Antibody Fv variants against the synaptotagmin-2 C2 domain

Target, the C2 domain of human synaptotagmin-2: KLGDICTSLRYVPTAGKLTVCILEAKNLKKMDVGGLSDPYVKIHLMQNGKRLKKKKTTVKKKTLNPYFNESFSFEIPFEQIQKVQVVVTVLDYDKLGKNEAIGKIFVGSNATGTELRHWSDMLANPRRPIAQWH

Starting Fv, with VH and VL each numbered sequentially: VH: QVQLVQSGAEVKKPGASVKVSCKAFGYTFSKDLIHWVRQAPGQGLEWVGWINPNNGNTNYAQKFQGRVTMTRDTSISTAYMELSRLRSDDTAVYYCARRSFGLLAFDIWGQGTMVTVSS VL: DIQMTQSPSSVSASVGDRVTIACRASESDDFFVNWYQQRPGKAPQLLIYADEVLQSGVPSRFSGSGSGTDFTLTINSLQPEDFATYYCQQSYGPSTTFGGGTKLEIK

Structure prediction before any mutation:
Amino acid sequence: KLGDICTSLRYVPTAGKLTVCILEAKNLKKMDVGGLSDPYVKIHLMQNGKRLKKKKTTVKKKTLNPYFNESFSFEIPFEQIQKVQVVVTVLDYDKLGKNEAIGKIFVGSNATGTELRHWSDMLANPRRPIAQWH
Amino acid sequence: QVQLVQSGAEVKKPGASVKVSCKAFGYTFSKDLIHWVRQAPGQGLEWVGWINPNNGNTNYAQKFQGRVTMTRDTSISTAYMELSRLRSDDTAVYYCARRSFGLLAFDIWGQGTMVTVSS
Amino acid sequence: DIQMTQSPSSVSASVGDRVTIACRASESDDFFVNWYQQRPGKAPQLLIYADEVLQSGVPSRFSGSGSGTDFTLTINSLQPEDFATYYCQQSYGPSTTFGGGTKLEIK
Repeated sequence: KLGDICTSLRYVPTAGKLTVCILEAKNLKKMDVGGLSDPYVKIHLMQNGKRLKKKKTTVKKKTLNPYFNESFSFEIPFEQIQKVQVVVTVLDYDKLGKNEAIGKIFVGSNATGTELRHWSDMLANPRRPIAQWH
Repeated sequence: QVQLVQSGAEVKKPGASVKVSCKAFGYTFSKDLIHWVRQAPGQGLEWVGWINPNNGNTNYAQKFQGRVTMTRDTSISTAYMELSRLRSDDTAVYYCARRSFGLLAFDIWGQGTMVTVSS
Repeated sequence: DIQMTQSPSSVSASVGDRVTIACRASESDDFFVNWYQQRPGKAPQLLIYADEVLQSGVPSRFSGSGSGTDFTLTINSLQPEDFATYYCQQSYGPSTTFGGGTKLEIK
């Protein structure tokens, strides 16, 4: 209902490197009356409810189908990978006030459904990027 | 099986336009981006731009902005690239290529279309 | 846009040799590098994606590596069919760029 987002996940266990790529989103819900959104994506690395790192994409102007293809890496040792979560939030940028969240996905060992399958596929295929629509 | 088949060679005069087609076979056309890449004789690869066949969105290299138009017709699984105001240095082989969703790389290329611009 | 500087521009080698081809990116970032092989008169073909992953059907004598700004393609024990031009490619954001190419010629 809020749209779809395509992300790619890659984990290299020997380097302790998790790479999250925000590829694109499509059919995002309009947040403003009569207008298009200015979407961008925030990526939060979480552990035990605490935000460890945050990253964000560039803002794409006036589109409900943004193309990003922007990647972000996090250093996470192999013994810690099952203890972290990645929260991907799509927001609508508003220069004059507040940026409104359009949607979120949560990936990690505590995820469910498609998100858990994505995380599990990443871990089962080390060093290979695994893309998935959410 | 999976392939991209392009239209035939073209000879054009400076100032004209050319439209090259790229027909997809063996996969869901709307699922993957179509990129266009050209190669002048004896030279390397130069990216021209891409089109998203699903929604028609495009992105063009700065060099071609204002001269190139990419379109598609989903009913016949075909992408098009039109380059206007041709110059002799536009002489090149023009390739279409699928940017695979799963690989994030150009895994299928068309055979190329030679465009010659001469007076 | 990230520029890819590819070296050498050409190399002569014999069947059985090991050859290393380099690409250097103008910026250090979190992008992936792909490698393509182009035989004379033919369209390019995907060889390696995501820095190091071999495309299906590509012989194991090919390998990719690199991080940061420095990426390499290595061909162990060259075969006659390996004499071609090789291109690196990066993609970050809405655009993509290719290296200038490396022509691998038989000595």

All structures and binding effects described here are computed predictions, not experimental measurements.

Step 1. VL p.Phe32His, in CDR-L1, ranks far lower than the starting design and is dropped. Phe32 lies against target Arg10, whereas the histidine variant cannot be placed reliably on the target. A smaller, more polar ring may be a poorer partner for the arginine's positive charge.

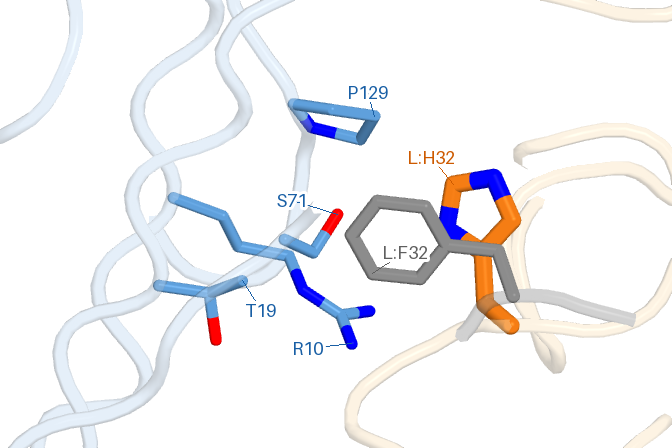
VL p.Phe32His is laid onto the earlier pose, with the old side chain gray, the new one orange and target Arg10, Thr19, Ser71 and Pro129 blue. Only one of the repeated predictions is pictured each time, with dashes for its possible hydrogen bonds; the text counts only contacts that most of the models share.

Step 2. VH p.Leu33Phe, in CDR-H1, leaves the modelled interaction essentially unchanged. The larger side chain keeps leucine's contact with target Tyr67 and also reaches target Glu24, while VL Tyr49 gains a hydrogen bond to target Arg128. These additions bring no evident benefit, and Leu33 stays.

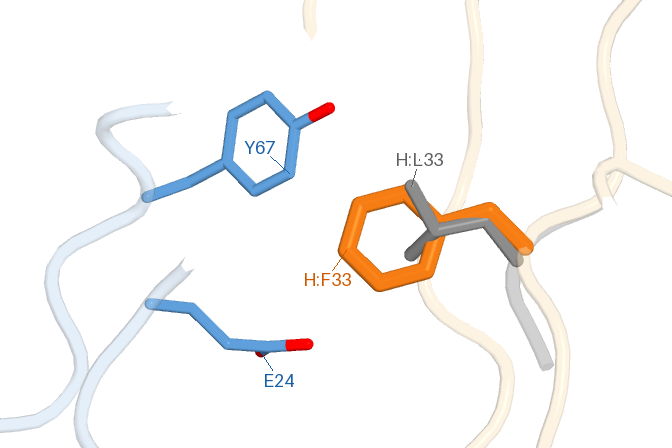
VH p.Leu33Phe is shown with target Glu24 and Tyr67.

Step 3. VL p.Glu52Asp + p.Gly93Tyr is computed to be strongly unfavorable and is discarded. Beforehand, Glu52 in CDR-L2 forms a salt bridge with target Arg127, and the backbone of Gly93 in CDR-L3 hydrogen-bonds to target Asn69. The variant has no dependable pose, and this step cannot separate the effect of the shorter acid from that of the bulky ring.

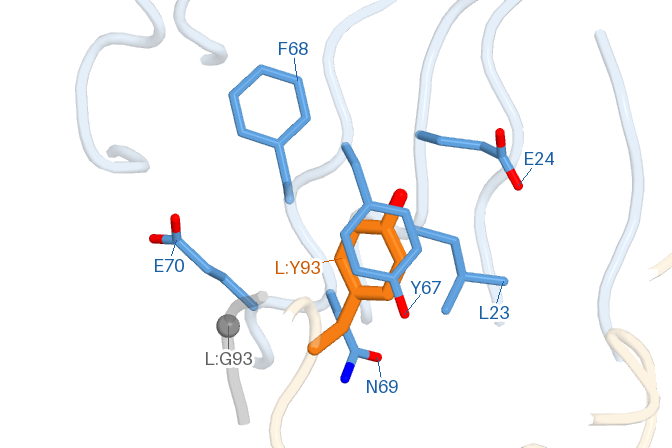
VL p.Gly93Tyr is laid onto the earlier pose near target Tyr67, Phe68, Asn69 and Glu70.

Step 4. With VL p.Phe31Met, in CDR-L1, the Fv is predicted to bind more tightly and becomes the best design so far. Neither the aromatic ring nor the flexible methionine touches the target consistently, so the contacts do not explain the gain.

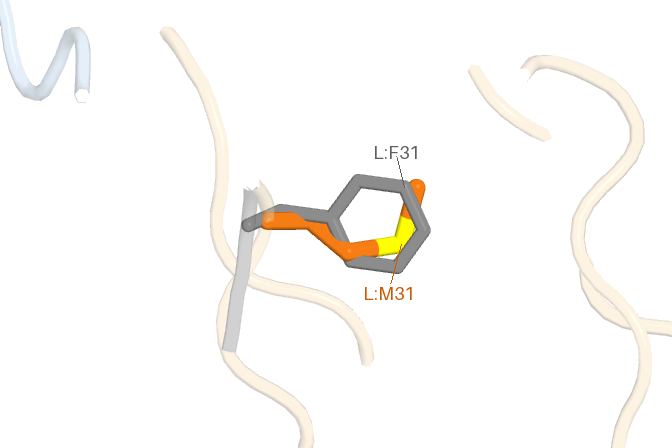
VL p.Phe31Met is shown with no target residue close enough to draw.

Step 5. VH p.Phe101Pro + VL p.Tyr92Met ranks about level with the best design so far and is not kept. In CDR-H3, Phe101 covers target Cys6, Ala131, Gln132 and Trp133, while proline only grazes Leu23 and Ala131. In CDR-L3, Tyr92 rests on target Glu70 and Ser71, and methionine on Cys21, Asn69 and Glu70. Among other shifts, VH Arg99 gains a hydrogen bond to target Asn69, so losses and gains may cancel.

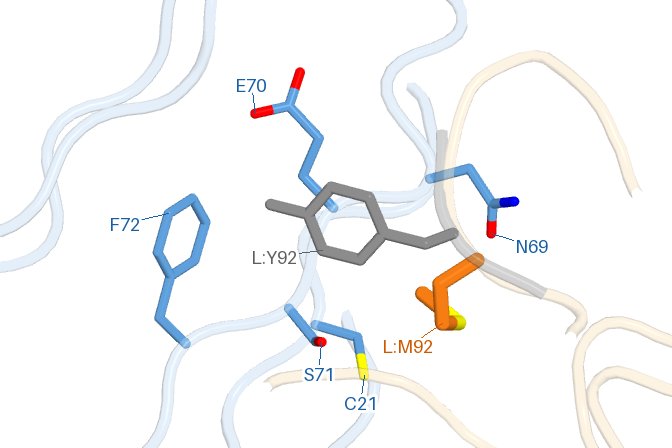
VL p.Tyr92Met is shown with target Cys21, Asn69, Glu70, Ser71 and Phe72.

Step 6. VH p.Phe101Ile makes the modelled interaction stronger and is carried forward. Isoleucine keeps the contact with target Cys6, gives up Ala131, Gln132 and Trp133, and picks up Leu23. A compact, branched side chain plausibly fits this nonpolar patch on the target's strands better than a broad ring.

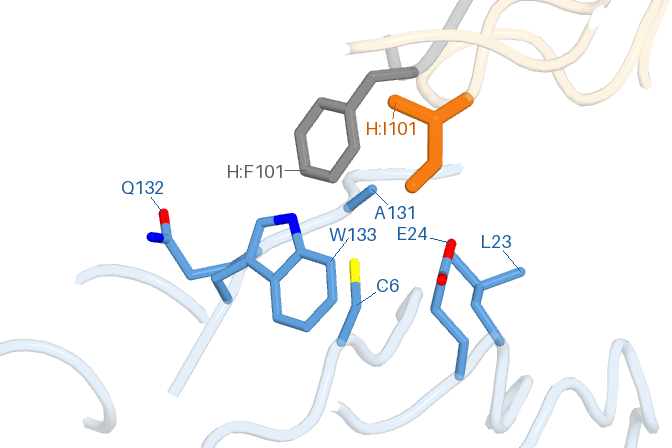
VH p.Phe101Ile is shown with target Cys6, Leu23, Ala131, Gln132 and Trp133.

Step 7. VH p.Ile101Leu + VL p.Glu52Asp is computed to be roughly neutral, and neither substitution is retained. Leucine stays on target Cys6 but trades Leu23 for Ala131. Aspartate preserves the salt bridge to target Arg127 and adds one to Arg10. Both positions appear to tolerate a related side chain, although opposing effects cannot be excluded.

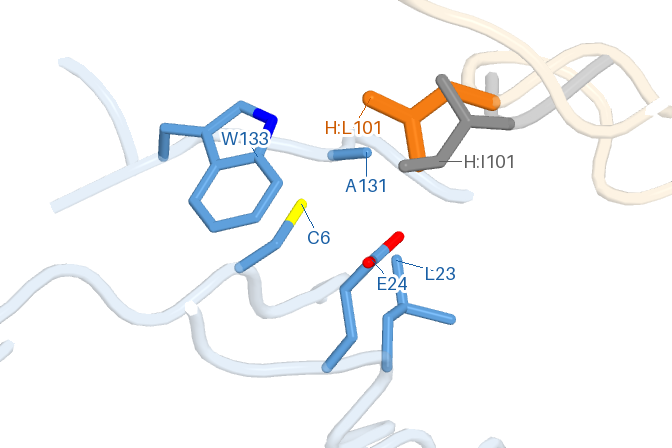
VH p.Ile101Leu is shown with target Cys6, Leu23 and Ala131.

Step 8. With VL p.Gly93His, the Fv is predicted to bind much more weakly, so glycine remains. Gly93 hydrogen-bonds to target Asn69, main chain to main chain, whereas the variant yields no trustworthy complex. So close an approach may leave no room for a side chain, or may need backbone angles that favor glycine. With step 7, this points to Tyr93 as the likelier cause of the loss in step 3.

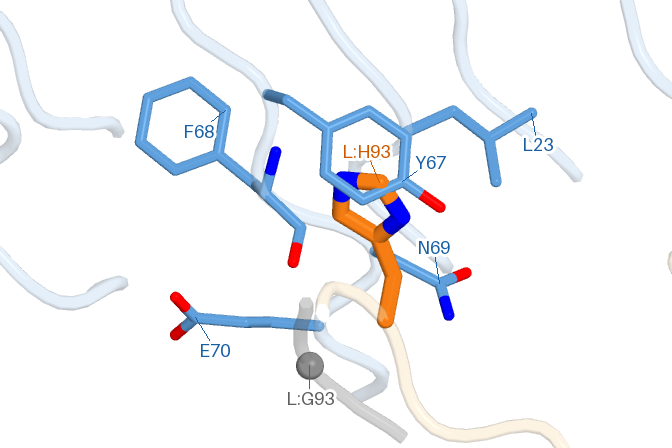
VL p.Gly93His is laid onto the earlier pose near target Tyr67, Phe68, Asn69 and Glu70.

Step 9. VH p.Arg99Lys, in CDR-H3, ranks about the same as the best design so far, which keeps its arginine. Lysine maintains the hydrogen bond to target Tyr67, and VH Ile101 additionally meets target Trp133. Either long, positively charged donor seems to serve here.

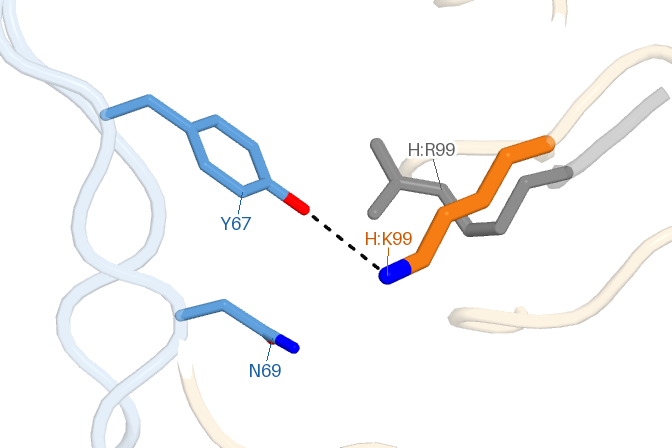
VH p.Arg99Lys is shown with target Tyr67 and Asn69.

Step 10. With VH p.Arg99Ile + VL p.Pro94Leu, the modelled interaction gets much weaker, and the pair is rejected. Isoleucine cannot form arginine's hydrogen bond to target Tyr67. Pro94 in CDR-L3 sits against that same tyrosine, whereas leucine only brushes it and target Lys60. Hydrogen bonds from VL Asp30 to the target Ser73 backbone and from VL Ser91 to target Asn69 also disappear, and VH Ile101 leaves target Leu23. New contacts by VL Met31 and Glu52 do not compensate. A loosened hold around Tyr67 is a plausible cause, but neither substitution is isolated.

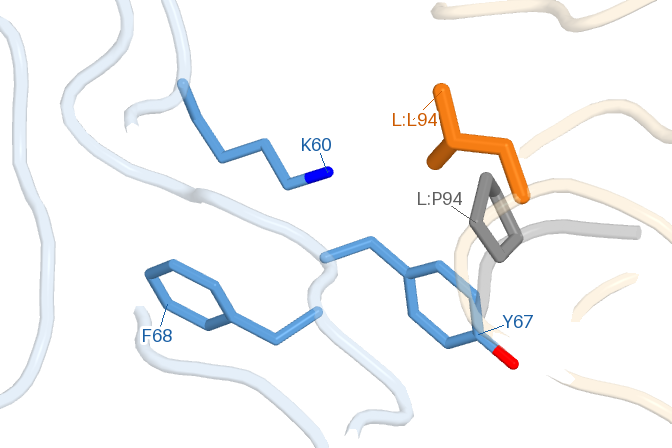
VL p.Pro94Leu is shown with target Lys60, Tyr67 and Phe68.

Step 11. VL p.Asp29Thr + p.Met31Ser, both in CDR-L1, ranks higher and becomes the best design so far. The old residues make no lasting target contact, and each new one lightly touches target Ser71. Meanwhile, VL Ser91 loses its hydrogen bond to target Asn69, and VL Tyr92 and Pro94 lose contact with target Ser71 and Tyr67, respectively. Small hydroxyl side chains may suit this polar surface, but the contacts explain the joint gain poorly.

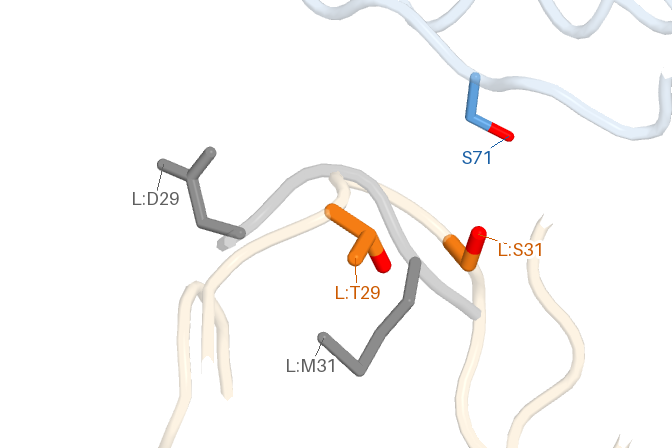
VL p.Asp29Thr + p.Met31Ser is shown near target Ser71, with the old binder laid onto the new pose.

Step 12. VL p.Phe32Pro leaves predicted binding about the same and is not adopted. Phe32 now lies against target Arg10, Thr19 and Pro129, while proline merely skims Ser71, and VL Val53 gains contact with target Arg127. The ring thus appears dispensable in this background, so the loss in step 1 may reflect a penalty for histidine more than a need for phenylalanine.

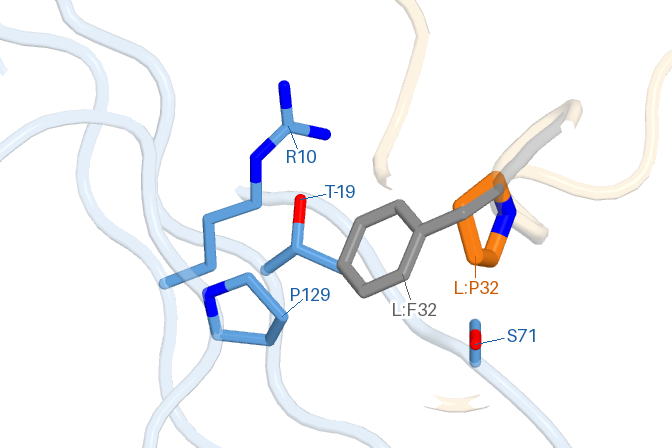
VL p.Phe32Pro is shown with target Arg10, Thr19, Ser71 and Pro129.

Step 13. VL p.Gly93Val is computed to be highly unfavorable and is set aside. Glycine again supplies backbone hydrogen bonding to target Asn69, and the variant has no reliable placement. Valine is smaller than tyrosine or histidine, suggesting that even moderate bulk disrupts this pairing.

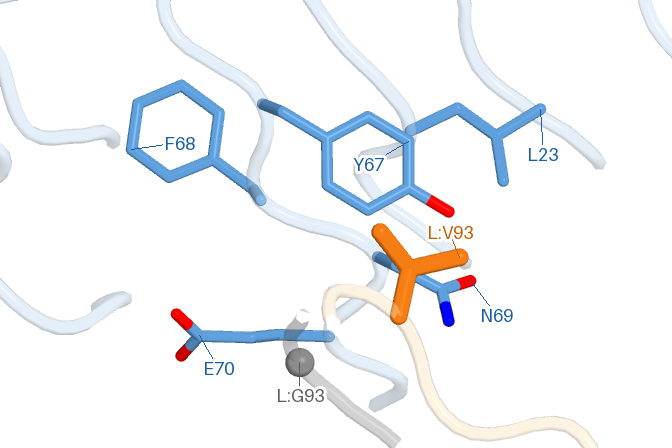
VL p.Gly93Val is laid onto the earlier pose near target Tyr67, Phe68, Asn69 and Glu70.

Step 14. VH p.Ser30Thr, in CDR-H1, makes no appreciable difference to the ranking, and serine stays. Neither residue engages the target steadily, so the added methyl group probably has little to act on.

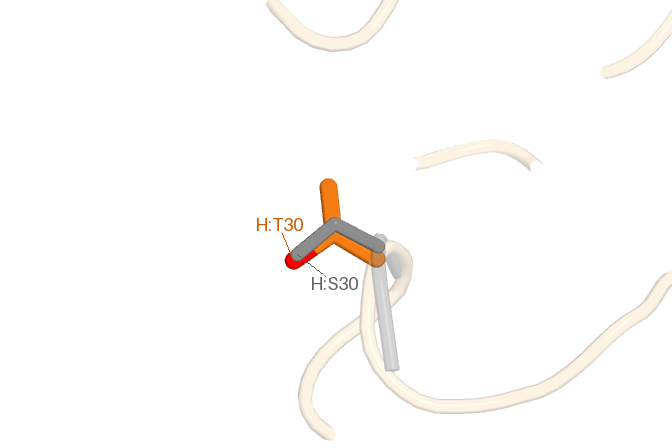
VH p.Ser30Thr is shown with no target residue close enough to draw.

The best design overall comes from step 11. It differs from the start by VH p.Phe101Ile + VL p.Asp29Thr + VL p.Phe31Ser, ranks far higher, and has a confidently predicted interface.

Final Fv: VH: QVQLVQSGAEVKKPGASVKVSCKAFGYTFSKDLIHWVRQAPGQGLEWVGWINPNNGNTNYAQKFQGRVTMTRDTSISTAYMELSRLRSDDTAVYYCARRSIGLLAFDIWGQGTMVTVSS VL: DIQMTQSPSSVSASVGDRVTIACRASESTDSFVNWYQQRPGKAPQLLIYADEVLQSGVPSRFSGSGSGTDFTLTINSLQPEDFATYYCQQSYGPSTTFGGGTKLEIK

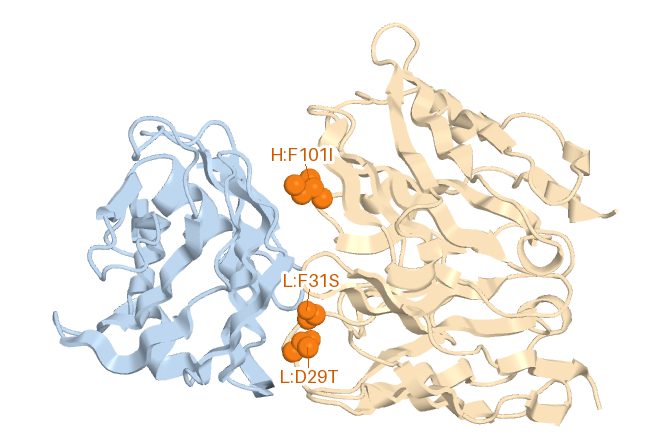
The final complex shows the target in pale blue, the binder in pale orange and the side chains that differ from the start as orange spheres.

Against this target, the predictions most clearly favor glycine at VL 93, pairing with the backbone of target Asn69. They also favor a branched aliphatic residue at VH 101 against target Cys6 and Leu23, supported by VH Leu104. Target Tyr67 is best held by nonpolar VH Leu33 and Trp50, with arginine or lysine at VH 99 as a hydrogen-bond donor. In the preferred model, acidic VL Asp51 and Glu52 pair with target Arg10 and Arg127, VL Tyr49 and Val53 meet target Arg128, and VL Asp30 hydrogen-bonds to target Ser73. Threonine at VL 29 and serine at VL 31 are favored as a pair. The predictions argue against tyrosine, histidine or valine at VL 93, histidine at VL 32, and isoleucine at VH 99 combined with leucine at VL 94.